# An antibody Fv against a Bacillota helix-turn-helix protein

The binder covers a patch of helices and adjoining loops on a helix-turn-helix protein from Bacillota. Arginines and glutamines lie among aromatic side chains and prolines, with the target's N-terminus at one edge.

Target sequence: MAYYPRLRDMREDHDLTQQKLAEYLGMPQPQYFRYEQGLRDIPTDILIQLAKLYNTTTDYLLGLTDDPVIPKRPRGASRTPPPTNTRLYK

Starting design: VH: QVQLVQSGAEVKKPGSSVKVSCKASGYTSNKYSIHWVRQAPGQGLEWMGIISMKTGTRYYNQRFKGRVTITADESTSTAYMELSSLRSEDTAVYYCAREDLEVPAMQYWGQGTLVTVSS VL: DIVMTQTPLSLSVTPGQPASISCRSSQSLLDNEGDTFLHWYLQKPGQSPQLLIYKVSNRASGVPDRFSGSGSGTDFTLKISRVEAEDVGVYYCMQALYSPATFGQGTKLEIK

Here is the predicted structure of the unmutated complex.
């Protein structure tokens, strides 16, 4: 299982106990404890709820970026296509 | 193989504190939790609390409210349980038990530490 | 706290015969991912407890296949298909979904 240290860091930075956060998420405290300690993989829907609660991104919580700020959508409708994984396209 | 070795038996007076150690050996990871469970003479098992060895994050049975403190020293792979304001009804065998990633239950148990509280 | 009720509290079994122990929880032990955190432990005379079954039906390493667990929600059963002399001890069910974790009262198994 993966351990995501920002889950604990953000909870503590918001002055939340494990008990209070678990109650907010609608789960028993031992269930949240297991996610936070990497003893069980966190479900995507819980991760999204945490990102919304902390006003940050799932990428930040997972350690994929050091920037906690939610990016703003660029002006206009045009977007750069997603990068292609060459292993998938030979 | 995983082994948990606890500190030796103790005799304590009411009102004092006891600190029991639990040293883990025979493994290569710190991704586990240590539970503390006690058993009064002739009685069943009572869960006291848990600590993550990796992070030190912990929580307790509220029944012990403020009397139990569980700590860990990751560098020595040792967990500690301290019970304060001892009473005669705290006389029990105190066990540590390890929960790993693969088996989400108390798979490995220490040998137990008898704590006797008497005047 | 979640109350775990075991029946019977005492069981005397002829060697080679089956045994069955019931455990009932005061509320469902099913979590939101479909896992059930109900475990069984055996404490042999003079020994530390040992894990038998975790998450209802999974045998721990080294546990003989004569031990099996079943159940769901609030009602759980441990079965021993053929009791042996080494099975003597006190059996505990335990829930680990809610804090505090709680054990049943124990079921003492003896050979008659």
């Amino acid at each position: 299982m993966a351990y995501y240290p920002r889950l604990r860091d953000m909870r503590e930075d918001h002055d939340l106990t494990q008990q209070k956060l678990a109650e907010y998420l609608g789960m028993p405290q031992p269930q949240y404890f297991r996610y936070e300690q990497g003893l069980r993989d966190i479900p995507t829907d819980i991760l999204i709820q945490l990102a919304k609660l902390y006003n940050t991104t799932t990428d930040y919580l997972l350690g994929l970026t050091d920037d906690p700020v939610i990016p703003k959508r660029p002006r206009g409708a045009s977007r750069t296509p997603p990068p292609t994984n060459t292993r998938l396209y030979k | 193989q995983v082994q948990l070795v606890q500190s030796g038996a103790e005799v304590k007076k009411p009102g004092s504190s006891v600190k029991v150690s639990c040293k883990a050996s025979g493994y290569t990871s710190n991704k586990y939790s240590i539970h503390w469970v006690r058993q009064a003479p002739g009685q069943g098992l009572e869960w006291m609390g848990i600590i993550s060895m990796k992070t030190g994050t912990r929580y307790y049975n509220q029944r012990f409210k403020g009397r139990v403190t569980i700590t860990a020293d990751e560098s020595t792979s040792t967990a500690y349980m301290e019970l304060s304001s001892l009473r005669s009804e705290d006389t029990a065998v105190y066990y540590c038990a390890r929960e790993d990633l693969e088996v989400p239950a108390m798979q490995y148990w220490g040998q137990g530490t008898l704590v006797t509280v008497s005047s | 706290d979640i109350v775990m009720t075991q029946t019977p509290l005492s069981l005397s079994v002829t060697p080679g015969q089956p045994a069955s122990i019931s455990c009932r929880s005061s509320q469902s032990l099913l979590d939101n991912e479909g896992d059930t955190f109900l475990h069984w432990y055996l404490q042999k005379p003079g020994q530390s407890p040992q894990l038998l079954i975790y998450k209802v039906s999974n045998r721990a390493s080294g546990v003989p296949d004569r031990f099996s667990g079943s159940g769901s929600g609030t009602d759980f059963t441990l079965k021993i298909s053929r009791v042996e002399a080494e099975d003597v001890g006190v059996y505990y069910c335990m829930q680990a979904l809610y804090s505090p974790a709680t054990f049943g009262q124990g079921t003492k198994l003896e050979i008659k």

All structures and binding effects described here are predicted by computation, and none is measured in a laboratory. Numbering runs sequentially along each chain, without an antibody numbering scheme. Binder residues are marked heavy or light, and all others belong to the target. Each round makes one edit to the working design, the best variant so far, and is compared with it.

## The CDR loops around Q37, R40 and the N-terminus

Round 1 makes heavy S52→F in CDR-H2, and the variant ranks far worse. The serine lies against Q37 and hydrogen-bonds to it. Phenylalanine cannot make that bond and may be too bulky, although the variant has no reliable modelled pose to confirm this.

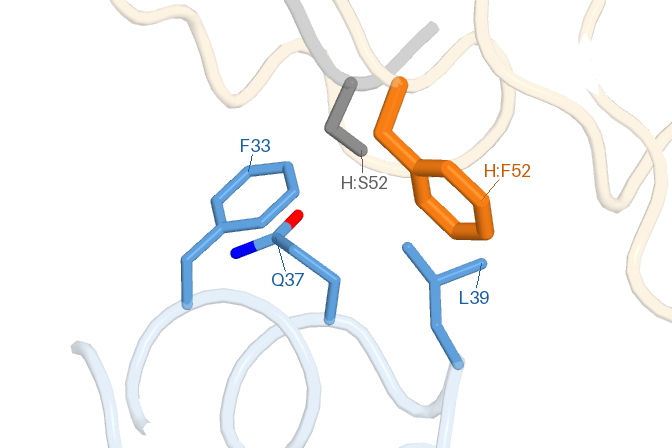
Heavy S52→F, with the old side chain in gray, the new one in orange and target F33, Q37 and L39 in blue. Only one of the repeated predictions is pictured each time, with dashes for its possible hydrogen bonds; the description keeps to bonds found in a majority of the models.

In round 2, light D31→E in CDR-L1 is expected to reduce affinity sharply. The aspartate touches Q31 and forms a salt bridge with R40. Glutamate keeps the charge, so its extra length is the likely problem, but its placement is too uncertain to interpret.

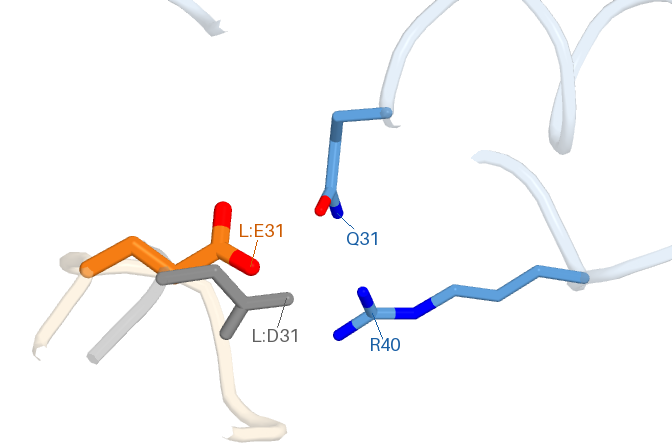
Light D31→E beside target Q31 and R40.

With heavy K31→R in CDR-H1, round 3 gives higher predicted affinity. Lysine only grazes M1 and L39, whereas arginine hydrogen-bonds to the backbone of M1 and G38. Its broad guanidinium group probably suits the spacing of these backbone acceptors. The edit enters the working design.

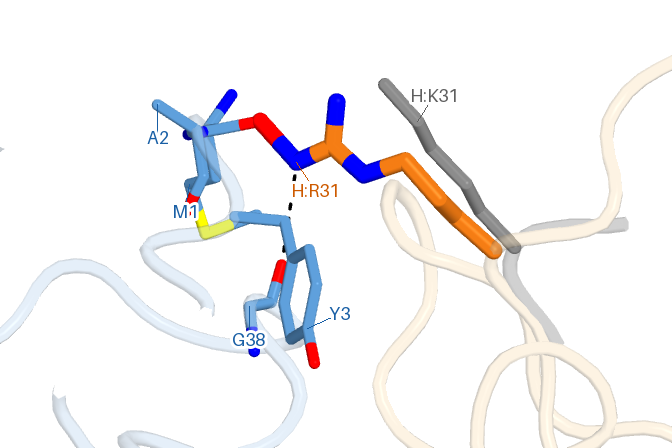
Heavy K31→R with target M1, A2, Y3 and G38.

## CDR-L3 against P28

Round 4 tries light L97→M, and predicted affinity is much lower. Leucine rests on the ring of P28. Methionine is also hydrophobic, though longer and more flexible; with no dependable pose for the variant, the cause remains open.

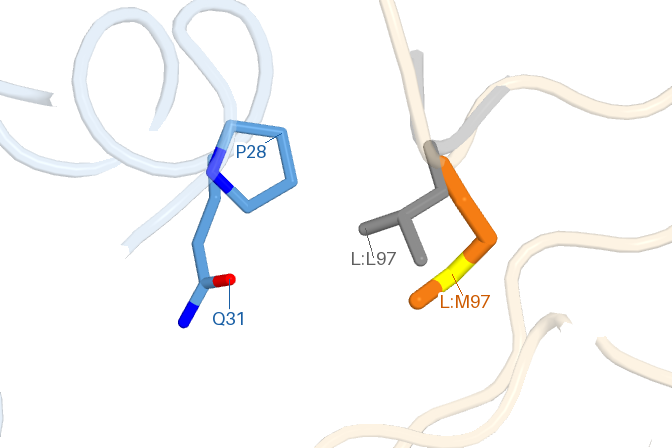
Light L97→M laid onto the earlier design's pose, near target P28 and Q31.

Light L97→I, in round 5, ranks worse. Isoleucine still touches P28, so the contacts do not explain the loss. Both replacements suggest that leucine's particular shape matters, and it stays.

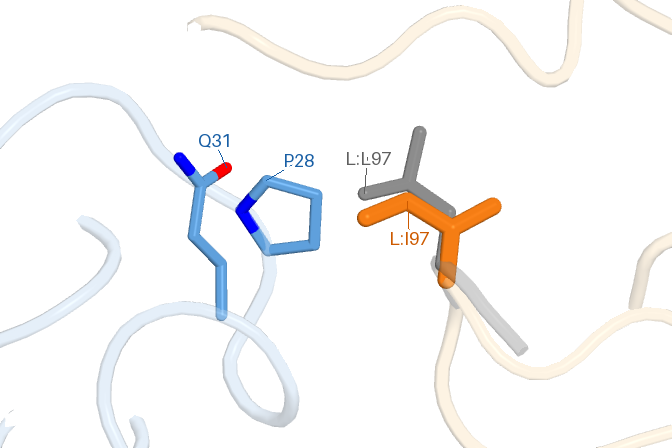
Light L97→I next to target P28 and Q31.

## The helical face at R8 and the loop at L39 and R40

Round 6 introduces heavy T57→D in CDR-H2, which is expected to enhance affinity greatly. Threonine lies against F33 and Q37. Aspartate contacts R8 and Q37, forms salt bridges with R8 and R11, and hydrogen-bonds to Q18 and Q37.

There are costs: the carboxylate sits near the like charges of E12 and E36, heavy I50 leaves F33, and heavy T55 loses its backbone hydrogen bond to R8. The new polar network appears to outweigh them, and the aspartate is carried forward alongside heavy R31.

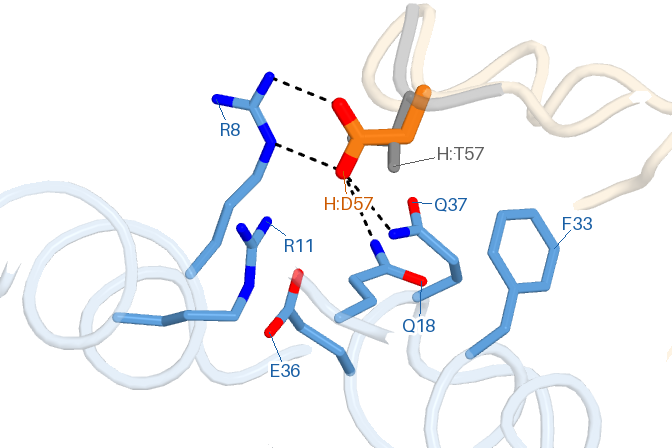
Heavy T57→D among target R8, R11, Q18, F33, E36 and Q37.

In round 7, heavy L101→I in CDR-H3 ranks about the same. Either isomer covers M1 and L39, suggesting that branching matters little here. Heavy R31 loses its contact with A2 and its bond to G38 without evident cost. The working design keeps leucine.

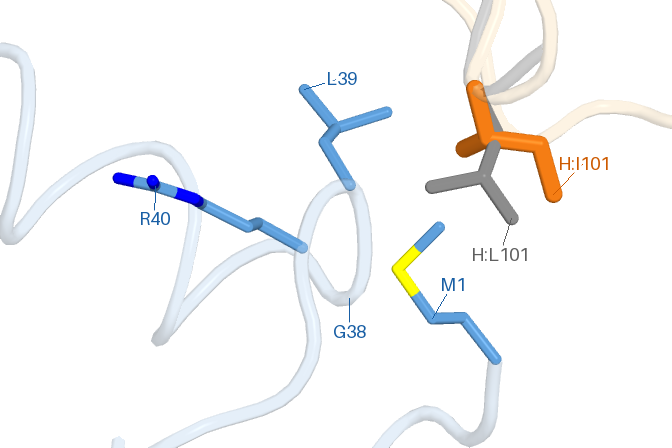
Heavy L101→I with target M1, G38, L39 and R40.

Light D31→H ranks far worse in round 8. Histidine touches P28 and Q31 but gives up the salt bridge with R40. Neighbouring light N32 also loses its hold on G26 and Q31, and heavy D57 fits less closely against Q37. Taken with the glutamate result, this suggests a need for both negative charge and short reach.

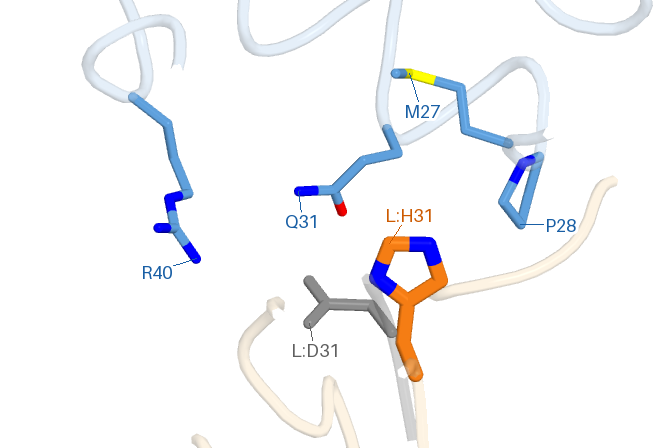
Light D31→H near target M27, P28, Q31 and R40.

## The heavy chain beside Y3

Round 9 makes heavy R31→F and leaves predicted affinity essentially unchanged. Arginine's bonds to the M1 and G38 backbone and its contact with A2 give way to a ring resting against M1 and Y3. Nonpolar contact may compensate for the lost hydrogen bonds. Arginine is retained.

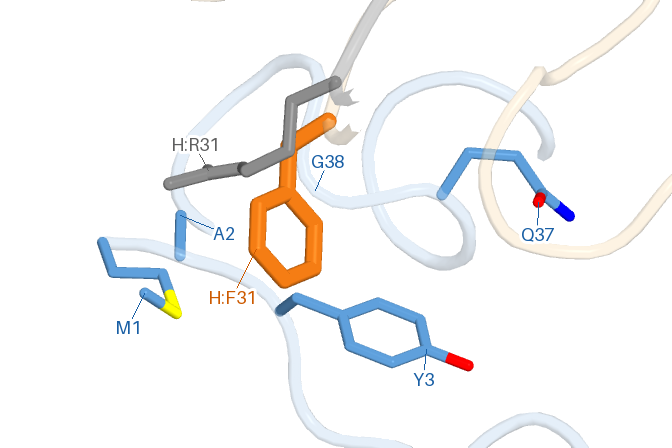
Heavy R31→F alongside target M1, A2, Y3, Q37 and G38.

Heavy T55→Y, the CDR-H2 edit of round 10, is expected to reduce affinity substantially. Threonine nestles among Y3, R8 and Q37 and hydrogen-bonds to Q37, while tyrosine reaches only Y3. Nearby contacts shift too: heavy K54 leaves Y3, and heavy R31 loses its bond to G38. The ring probably cannot fit where threonine sits, and gains elsewhere, including the return of heavy I50 to F33, do not make up for it.

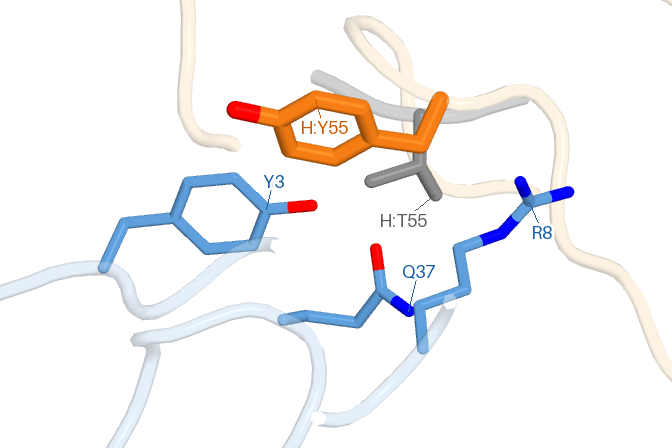
Heavy T55→Y with target Y3, R8 and Q37.

## CDR-L1 and CDR-H3 along the L39 to P43 loop

In round 11, light D35→W ranks worse. Tryptophan lies against R40 in place of aspartate's salt bridge, and light N32 loses its bond to the G26 backbone. Aromatic rings can pair well with arginine, but here a carboxylate seems the better partner.

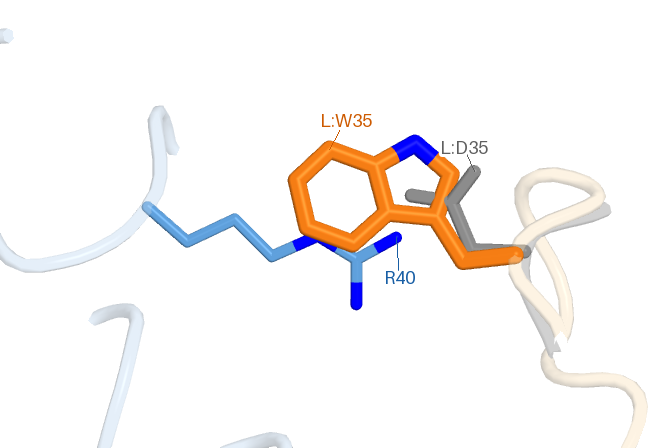
Light D35→W beside target R40.

Round 12, heavy L101→W, ranks level with the working design and is not adopted. Tryptophan covers M1 and L39 as leucine does, and heavy R31 adds contact with M1. The site apparently has room for bulk without rewarding it.

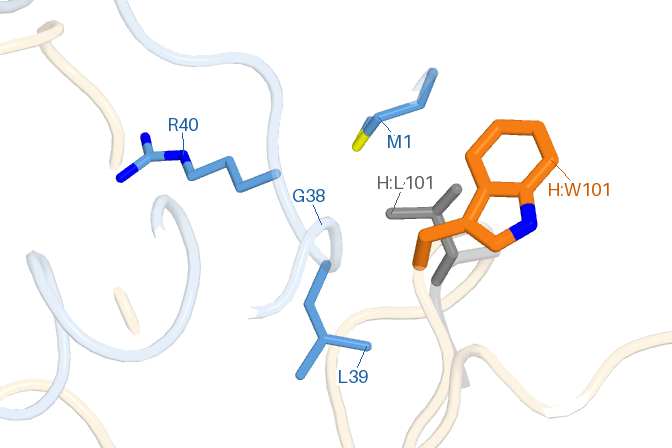
Heavy L101→W near target M1, G38, L39 and R40.

For light D35→P in round 13, predicted affinity is far lower. Proline removes the charge that pairs with R40 and may also distort CDR-L1 by restricting its backbone. The variant cannot be placed reliably on the target, so this reading is tentative.

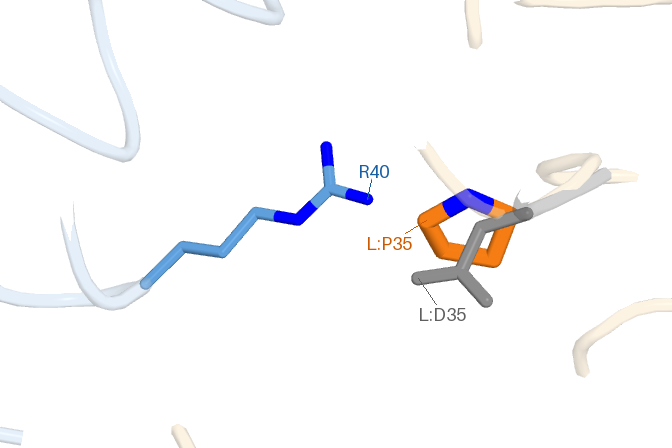
Light D35→P superimposed on the earlier design's pose, with target R40.

Heavy L101→Y makes no appreciable difference to predicted affinity in round 14. Tyrosine keeps L39, leaves M1 and extends to R40 and D41, hydrogen-bonding to the latter. Looser packing elsewhere, at Q37, at Q31 and between light E33 and R40, may cancel that gain. Leucine remains in the working design.

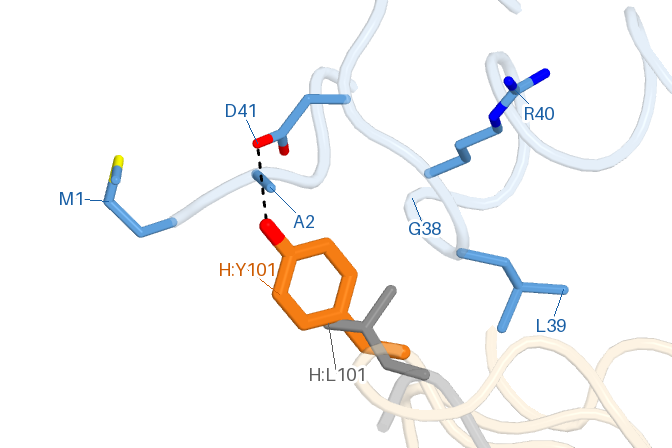
Heavy L101→Y among target M1, L39, R40 and D41.

Round 15 makes light E33→W, which ranks far worse. Glutamate lies against Y35, R40 and P43, with a hydrogen bond to Y35 and a salt bridge to R40. Tryptophan keeps P43, reaches M27 and I46 and hydrogen-bonds to D45. These contacts seem a poor exchange for the original polar pairing, and heavy D57 also loses its bridge to R11.

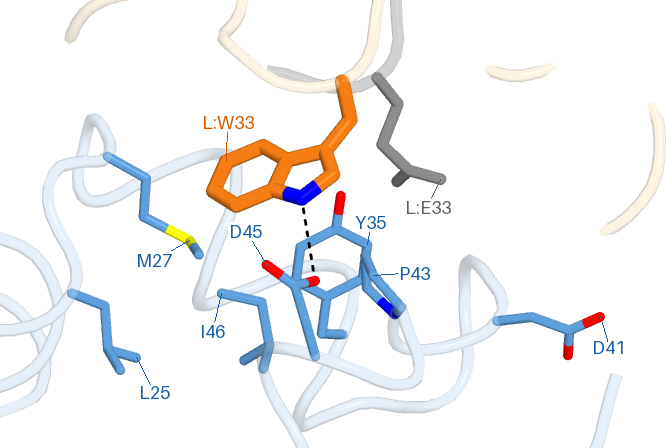
Light E33→W with target M27, Y35, P43, D45 and I46.

## The CDR3 loops at R34 and L39

In round 16, light A96→D ranks about the same. The backbone hydrogen bond to R34 persists, and aspartate adds a salt bridge to that arginine. The benefit may be offset as heavy D57 loses its bridge to R11 and light N32 releases G26 and Q31. Alanine stays.

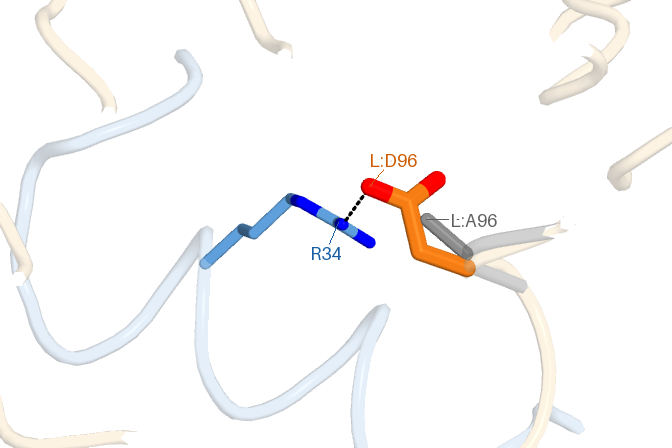
Light A96→D next to target R34.

Heavy L101→P, in round 17, is expected to enhance affinity. Proline touches M1 and L39 just as leucine does, while heavy R31 shifts its packing from A2 to M1. So small a change in contacts does not readily explain the gain. Proline may hold CDR-H3 in a favorable shape, a backbone restraint that isoleucine, tryptophan and tyrosine do not provide. The edit is kept.

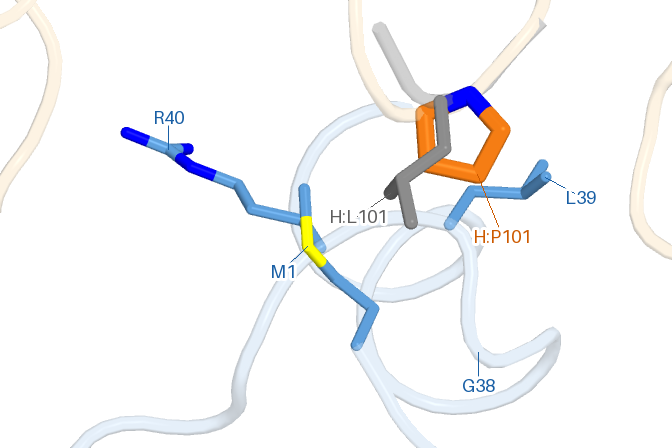
Heavy L101→P with target M1, G38, L39 and R40.

## The interface as a whole

The best design overall carries heavy K31→R, heavy T57→D and heavy L101→P, with the light chain unchanged. It ranks far better than the start, and its interface is predicted with confidence.

Final design: VH: QVQLVQSGAEVKKPGSSVKVSCKASGYTSNRYSIHWVRQAPGQGLEWMGIISMKTGDRYYNQRFKGRVTITADESTSTAYMELSSLRSEDTAVYYCAREDPEVPAMQYWGQGTLVTVSS VL: DIVMTQTPLSLSVTPGQPASISCRSSQSLLDNEGDTFLHWYLQKPGQSPQLLIYKVSNRASGVPDRFSGSGSGTDFTLKISRVEAEDVGVYYCMQALYSPATFGQGTKLEIK

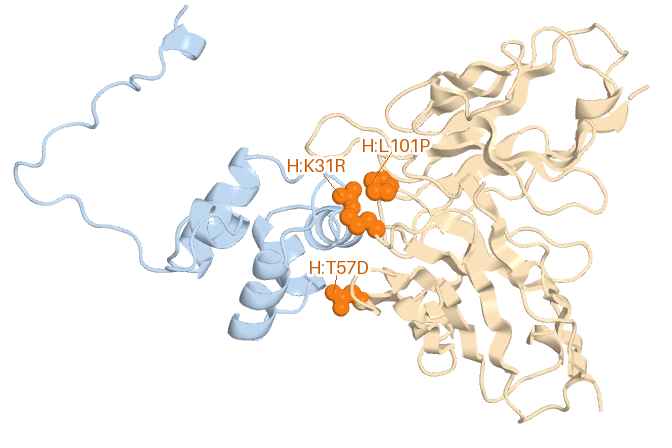
The whole final complex, with the target in pale blue, the binder in pale orange and side chains that differ from the start as orange spheres.

The predictions favor carboxylates facing the target's arginines: heavy D57 at R8 and R11, and light D31, light E33 and light D35 around R40. Geometry seems to count along with charge, since glutamate cannot stand in for light D31. R34 already pairs with heavy E99, which no round varies, and another acid at light 96 brings no net gain.

Around Q37, the preference is for small hydrogen-bonding side chains, as in heavy S52 and heavy T55. At P28, leucine is the best residue tried for light 97. The N-terminal edge is more tolerant: heavy 31 does about equally well with arginine or phenylalanine, and heavy 101 accepts varied hydrophobic side chains, with proline ranking highest.

The predictions argue against aromatic bulk at heavy 52 or heavy 55, against replacing the CDR-L1 acids with aromatic residues, and against proline at light 35.